The starting design was a 66-residue minibinder, modelled against a CBM-cenC domain-containing protein from a Deltaproteobacteria bacterium.

Target sequence: MMRWRRLATLGLCLAGTVACSRAPRSGPVEPVHTFGRADSPIAASGVAADEGGWRIRRADSGTVPLFEVTPPGGLEQVVLTYRARMKAENLAGKAYLEMWVRVPGRGEFFSRGLAQPLTGTSGWASYEIPFFLNEKGIRADLVKLSVAFEGGGSARVLIDCTSRPYSATRM

Starting binder sequence: MEEIQKEANKLAKKLIDEENLDEVEIYAFKSKEDGEYILISKEELEEKGISLDDLILVGFYGFRRR

Co-folded model of the target and the binder:
């Protein structure tokens, strides 16, 4: 059983090279879904409409499911970006964006934005997490958007999710 | 951080297969000492009681078989 795994430091040598700019031209950013008043959050309680977005209230730790999106024809060769404007209200711990991506025949993957925690009481700020769907033969048929809470408190959120073409590159 | 995501997903799938698990969660850290990235499952981190003083949390990933 692997106990520790190390990755080489990726950012130090290549930060100035912009070797990533050799990727194929990407197409426009497209909404995966446009979220508005016609959308009903999945969570049974603790989520209410609030000034063009939603207010989430938690008594303690837990993940709050907000939306599930089934893109027509699925998603492949893209990078997904889940983003929100969020405002914290008396968080006892931390809160994070969390995205699950279902790939039929493989399973479900998630990413949680632990590098960008929402804490305490704050003003409006921007948060986002990417998810790369650029392996050959990988197509997602469901995207799940949520906010994970470590401890109770409240947050106001304005939700967005986009995709951008992102192919396996020649480099 | 595409490469970190890919390596974390690879480790998650490996652990699921080797240990016949339904789900696994992977922390990604960057070492303050040498700047290298470290991937470790949530179970192993808790089991070993590893000090986080010299680590920066940069990601948290997971995979479940379905």
């Amino acid at each position: 059983m692997m106990r520790w795994r190390r990755l080489a430091t990726l950012g130090l040598c290549l930060a100035g090279t912009v070797a990533c700019s050799r990727a194929p031209r990407s197409g426009p950013v497209e909404p995966v879904h446009t979220f508005g008043r016609a959308d009903s959050p999945i969570a049974a309680s603790g989520v209410a409409a609030d000034e063009g977005g939603w207010r989430i209230r938690r008594a303690d730790s837990g993940t709050v499911p907000l939306f599930e999106v089934t893109p027509p024809g699925g998603l492949e060769q893209v990078v997904l970006t889940y983003r929100a404007r969020m405002k914290a209200e008396n968080l006892a711990g931390k809160a994070y964006l969390e995205m699950w991506v279902r790939v039929p025949g493989r399973g479900e993957f998630f990413s949680r934005g632990l590098a960008q925690p929402l804490t305490g009481t704050s003003g409006w700020a921007s948060y986002e997490i990417p998810f790369f769907l650029n392996e050959k033969g990988i197509r997602a048929d469901l995207v799940k958007l949520s906010v994970a809470f470590e401890g109770g408190g409240s947050a106001r959120v304005l939700i967005d999710c986009t995709s951008r073409p992102y192919s396996a590159t020649r480099m | 951080m595409e490469e970190i995501q890919k390596e974390a997903n690879k480790l998650a799938k490996k652990l699921i297969d080797e240990e016949n698990l339904d789900e696994v969660e992977i922390y990604a850290f960057k070492s303050k000492e040498d700047g290298e990235y470290i991937l470790i499952s949530k179970e192993e981190l808790e089991e070993k009681g590893i000090s986080l003083d010299d680590l920066i949390l940069v990601g948290f990933y997971g995979f479940r078989r379905r």

The binder's third strand paired with the target's strand at Glu108, Phe110 and Arg112. Its first helix lay against target Phe109, Phe131 and Phe132, while its second strand ran beside the target's N-terminal stretch, from Trp4 to Leu7.

All structures and binding effects described here are computed predictions, and none was measured. Each variant carried one substitution in the binder and was compared with the incumbent, the best design up to that point.

## Variant 1: E2D

Binder Glu2, in the first helix, packed against target Phe132 and Tyr166 and hydrogen-bonded to Asn134 and Tyr166. E2D had a neutral influence on predicted binding. Aspartate kept the packing and the bond to Asn134, which suggests that the lost bond to Tyr166 was dispensable.

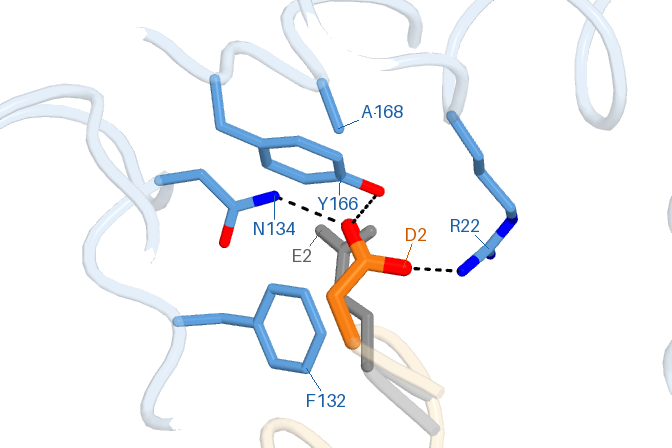
E2D is shown with the old side chain in gray, the new one in orange and target residues, including Phe132, Asn134 and Tyr166, in blue. Throughout, dashed lines are the polar contacts of just the one model drawn; the text goes by what most predictions agree on, which may be fewer bonds.

## Variant 2: E36D

Binder Glu36, in the second strand, only grazed target Arg6, Leu7 and Thr9. In silico, the E36D variant's affinity was on par with the incumbent's. In a shifted pose, aspartate formed salt bridges with target Arg3 and Arg5, but binder Leu39 left target Leu7. Gains and losses may have cancelled.

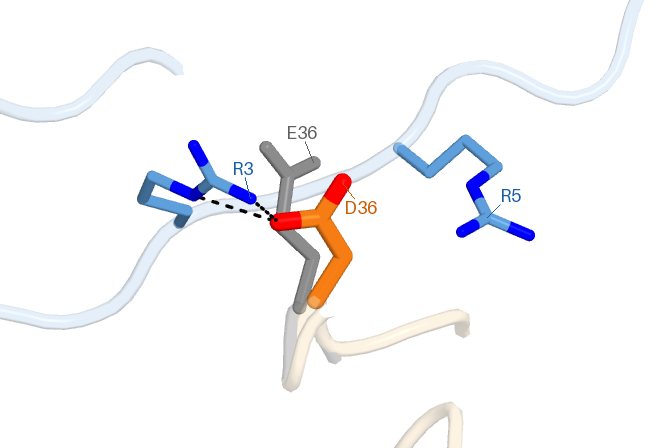
E36D is shown near target Arg3 and Arg5, with the old binder laid onto the new pose.

## Variant 3: R66Q

Binder Arg66, the last residue, made only glancing contact with target Gly107 and Glu108. As a result of R66Q, predicted affinity increased, and this variant became the incumbent.

Glutamine packed against target Gly107. Elsewhere, binder Leu15 and Glu19 engaged target Arg3, and binder Glu36 paired with target Arg6. Removing a positive charge near the target's Arg102 and Arg106 may have helped, although the distant gains make the cause uncertain.

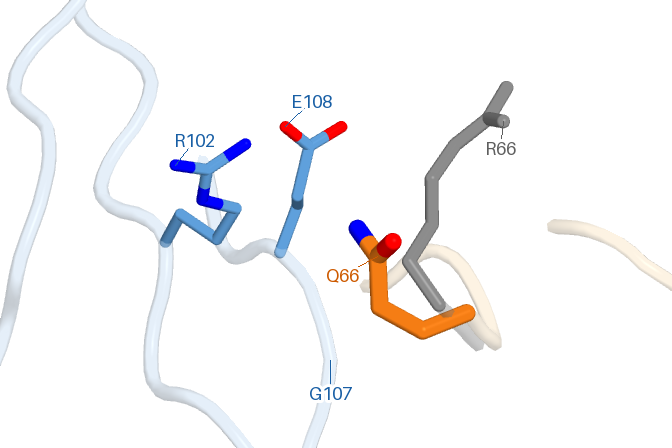
R66Q is shown with target Arg102, Gly107 and Glu108.

## Variant 4: E25V

Binder Glu25, in the first strand, rested on target Phe110. For the E25V variant, computed affinity fell sharply. Valine still touched Phe110, and binder Glu36 lost a contact with target Ala8, changes too small to explain the drop. Possibly the carboxylate had complemented nearby target Arg112, as a hydrocarbon side chain could not.

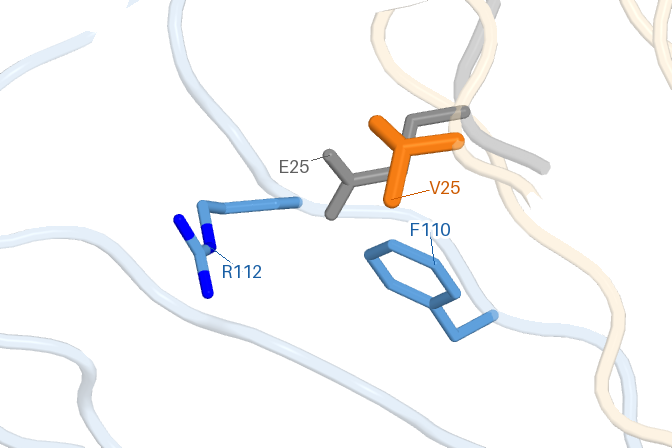
E25V is shown with target Phe110 and Arg112.

## Variant 5: Q5L

Binder Gln5, in the first helix, packed against target Phe131 and Phe132 and hydrogen-bonded to the backbone of Phe132. Incorporating Q5L was predicted to reduce affinity greatly. The variant could not be placed reliably on the target. Leucine suits aromatic neighbours but has no side-chain hydrogen-bonding group, so the glutamine amide may have been anchoring the helix.

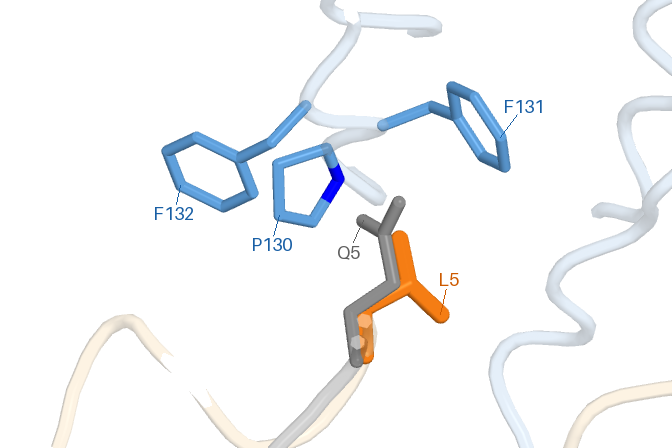
Q5L is shown near target Pro130, Phe131 and Phe132, with the variant laid onto the earlier design's pose.

## Variant 6: Y27L

Binder Tyr27, in the first strand, lay against target Leu114. Y27L disfavored binding in the model. Leucine found no consistent partner, and the pose moved, separating binder Glu7 from target Arg5 and Leu7, and binder Leu15 from target Arg3. The smaller side chain probably lacked the ring's reach and flat surface.

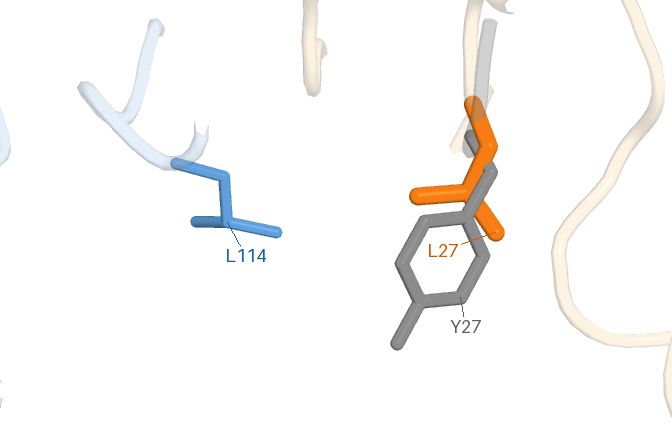
Y27L is shown with target Leu114.

## Variant 7: R64W

Binder Arg64, in the third strand, packed against target Trp100 and held Glu108 through both a backbone hydrogen bond and a salt bridge. In silico, the R64W variant's affinity declined steeply relative to the incumbent's.

Tryptophan preserved the packing and backbone bond but could not form the salt bridge, and binder Tyr27 lost target Leu114. The charge pair was probably worth more than anything a large ring could offer here.

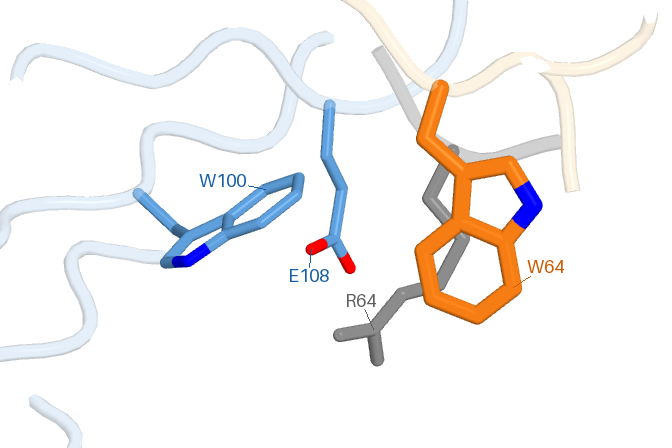
R64W is shown with target Trp100 and Glu108.

## Variant 8: E2F

Binder Glu2 still lay against target Phe132 and Tyr166, with hydrogen bonds to Asn134 and Tyr166. As a result of E2F, predicted affinity decreased.

Phenylalanine kept the packing but neither bond, and the pose shifted, costing binder Glu7 and Leu15 their contacts with the target's N-terminal stretch. Since aspartate had been tolerated, a carboxylate able to reach target Asn134 seemed to be the useful feature.

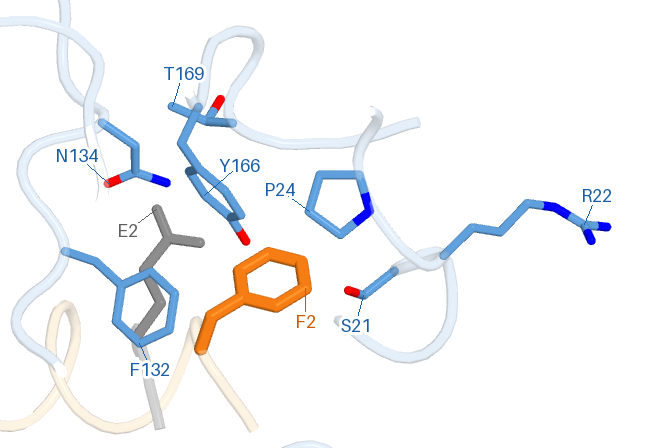
E2F is shown among target residues including Phe132, Asn134 and Tyr166.

## Variant 9: E19P

Binder Glu19, at the end of the first helix, packed against target Arg3 and formed a salt bridge with it. For the E19P variant, predicted affinity fell far below the incumbent's. No trustworthy bound arrangement emerged. Besides removing the charge, proline lacks a backbone NH and restricts the chain, so it may have distorted the helix.

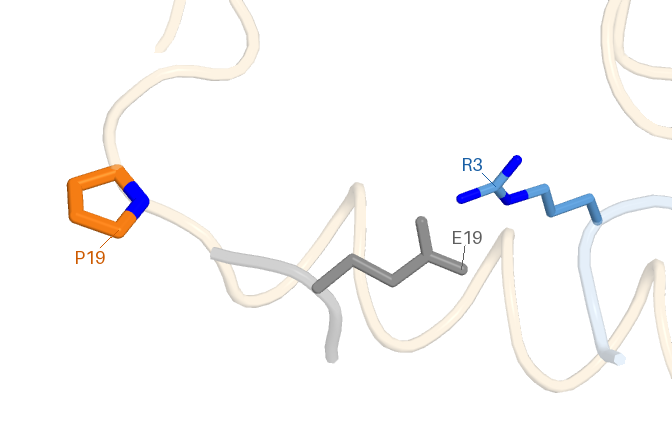
E19P is shown near target Arg3, with the variant laid onto the earlier design's pose.

## Variant 10: N9F

Binder Asn9, in the first helix, touched target Phe109. Incorporating N9F was predicted to boost affinity, and the substitution joined R66Q in the incumbent.

The new ring packed against both target Phe109 and Phe131, and likely suited this aromatic patch better than a small amide had. The gain came although binder Glu7 lost target Arg5 and binder Leu15 and Glu19 lost target Arg3. The Glu19 salt bridge therefore appeared dispensable, pointing toward backbone disruption as proline's main cost.

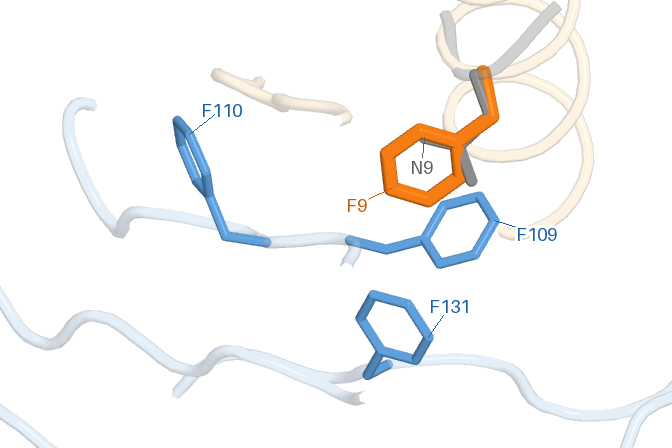
N9F is shown with target Phe109, Phe110 and Phe131.

## Variant 11: Q5R

In the new incumbent, binder Gln5 packed against target Phe132 and still bonded to its backbone. Q5R strongly disfavored predicted binding. As with leucine, the model settled on no dependable pose. Arginine can donate hydrogen bonds but is longer and charged, so the site probably required glutamine's particular length and neutral amide.

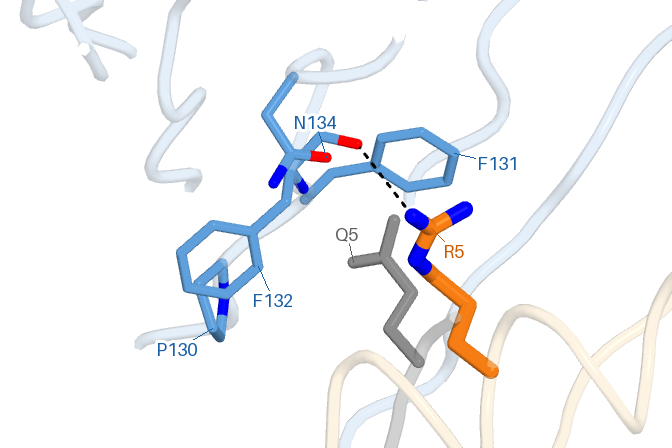
Q5R is shown with target Pro130, Phe131, Phe132 and Asn134.

## Variant 12: Y37V

Binder Tyr37, in the second strand, now only brushed target Arg6 through Thr9. In silico, the Y37V variant's affinity matched the incumbent's. With the pose altered, valine made a backbone hydrogen bond to target Leu7 and packed against Leu7 and Leu10, while binder Glu36 paired with target Arg6. Again, new contacts in this region brought no clear benefit.

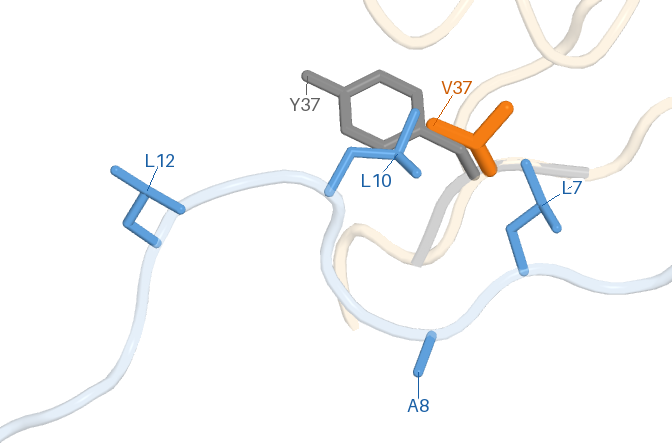
Y37V is shown with target Leu7, Ala8, Leu10 and Leu12.

## Variant 13: Y27F

Binder Tyr27 remained against target Leu114. With Y27F, computed affinity held. The pose shifted, but phenylalanine kept the contact that leucine had lost. Together, the two substitutions suggested that the aromatic ring mattered and the hydroxyl did not.

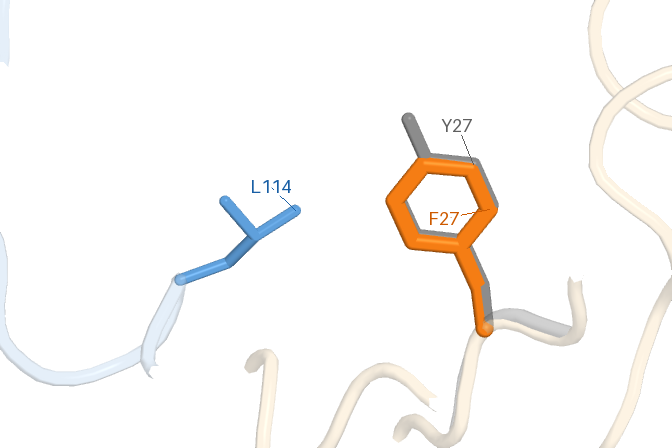
Y27F is shown near target Leu114, with the old binder laid onto the new pose.

## Variant 14: G62R

Binder Gly62, in the third strand, formed a backbone hydrogen bond with target Phe110. For the G62R variant, predicted affinity fell sharply.

The bond disappeared, and arginine merely skimmed target Glu108 and Phe109. In the displaced pose, binder Glu25, Phe60 and Phe63 lost their packing against target Phe110, Arg112 and Arg106, respectively. New contacts between the first helix and the target's N-terminal stretch did not compensate. The paired strands probably left no room for so large a side chain.

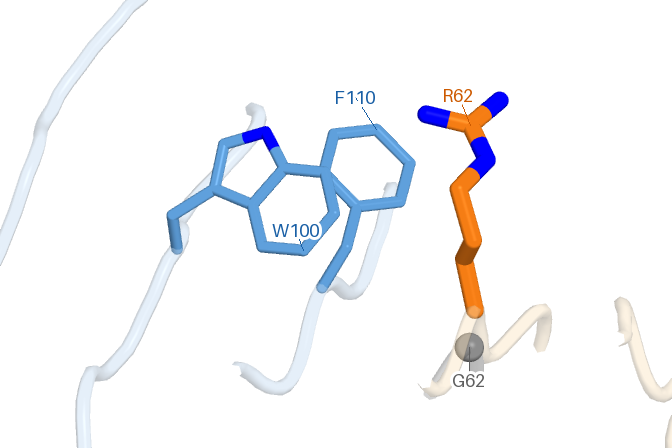
G62R is shown with target Trp100 and Phe110.

## Variant 15: E3I

Binder Glu3, in the first helix, had only marginal contact with target Leu12. Incorporating E3I was predicted to leave affinity essentially unaltered. Isoleucine packed against target Leu14, a reasonable hydrophobic pairing but perhaps too peripheral to matter.

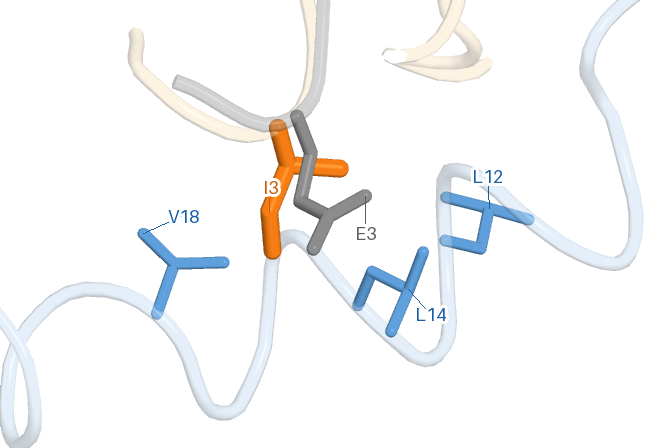
E3I is shown with target Leu12, Leu14 and Val18.

## Variant 16: F60V

Binder Phe60, in the third strand, packed against target Phe110, Arg112 and Leu114 and made a backbone hydrogen bond to Arg112. F60V favored binding in the model and was carried forward.

Valine gave up Phe110 but kept the other contacts. As the pose adjusted, binder Glu23 reached target Phe110, and binder Glu25 packed against target Arg112 and formed a salt bridge with it. The smaller side chain, well suited to a strand, likely made room for these neighbours.

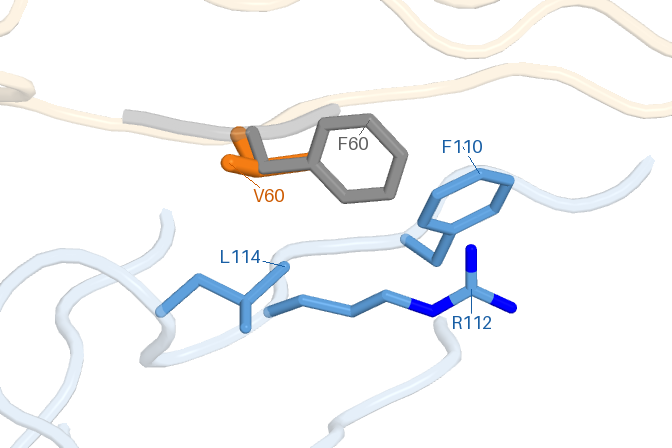
F60V is shown with target Phe110, Arg112 and Leu114.

## Variant 17: E23R

Binder Glu23, in the first strand, now rested on target Phe110. In silico, the E23R variant's affinity declined relative to the incumbent's. Arginine packed against target Trp100 instead, and both it and binder Lys42 lay close to target Arg112. Repulsion between these positive charges was the likely cost.

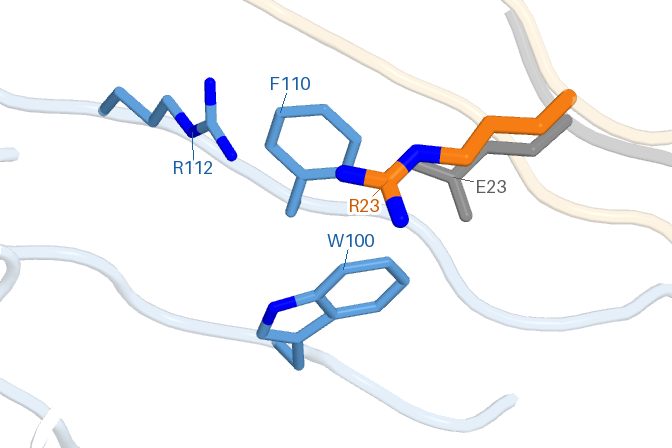
E23R is shown with target Trp100, Phe110 and Arg112.

## What the predictions favor

The best design combined R66Q, N9F and F60V. Its predicted binding was far better than that of the starting design, and its interface was modelled with confidence.

Final binder sequence: MEEIQKEAFKLAKKLIDEENLDEVEIYAFKSKEDGEYILISKEELEEKGISLDDLILVGVYGFRRQ

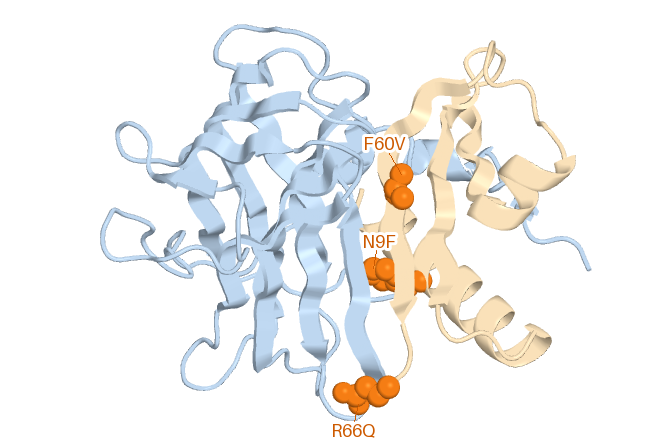
The final complex is shown with the target in pale blue, the binder in pale orange and side chains that differ from the start as orange spheres.

The predictions favor a binder whose third strand pairs closely with the target, with compact valine at position 60, glycine at 62 and arginine at 64 facing target Glu108. Around that strand, they favor acidic residues at binder positions 23 and 25 near target Arg112, an aromatic ring at 27 against target Leu114, and neutral glutamine at 66.

In the binder's first helix, they favor a carboxylate at position 2 for target Asn134, glutamine at 5 for the backbone of target Phe132, and phenylalanine at 9 for target Phe109 and Phe131. Binder positions 3, 36 and 37, facing the target's N-terminal stretch, tolerated the changes tried.

The predictions argue against bulk at binder position 62, proline at 19, added positive charge near target Arg112, and trading the polar side chains at binder positions 2, 5, 25 or 64 for hydrophobic ones.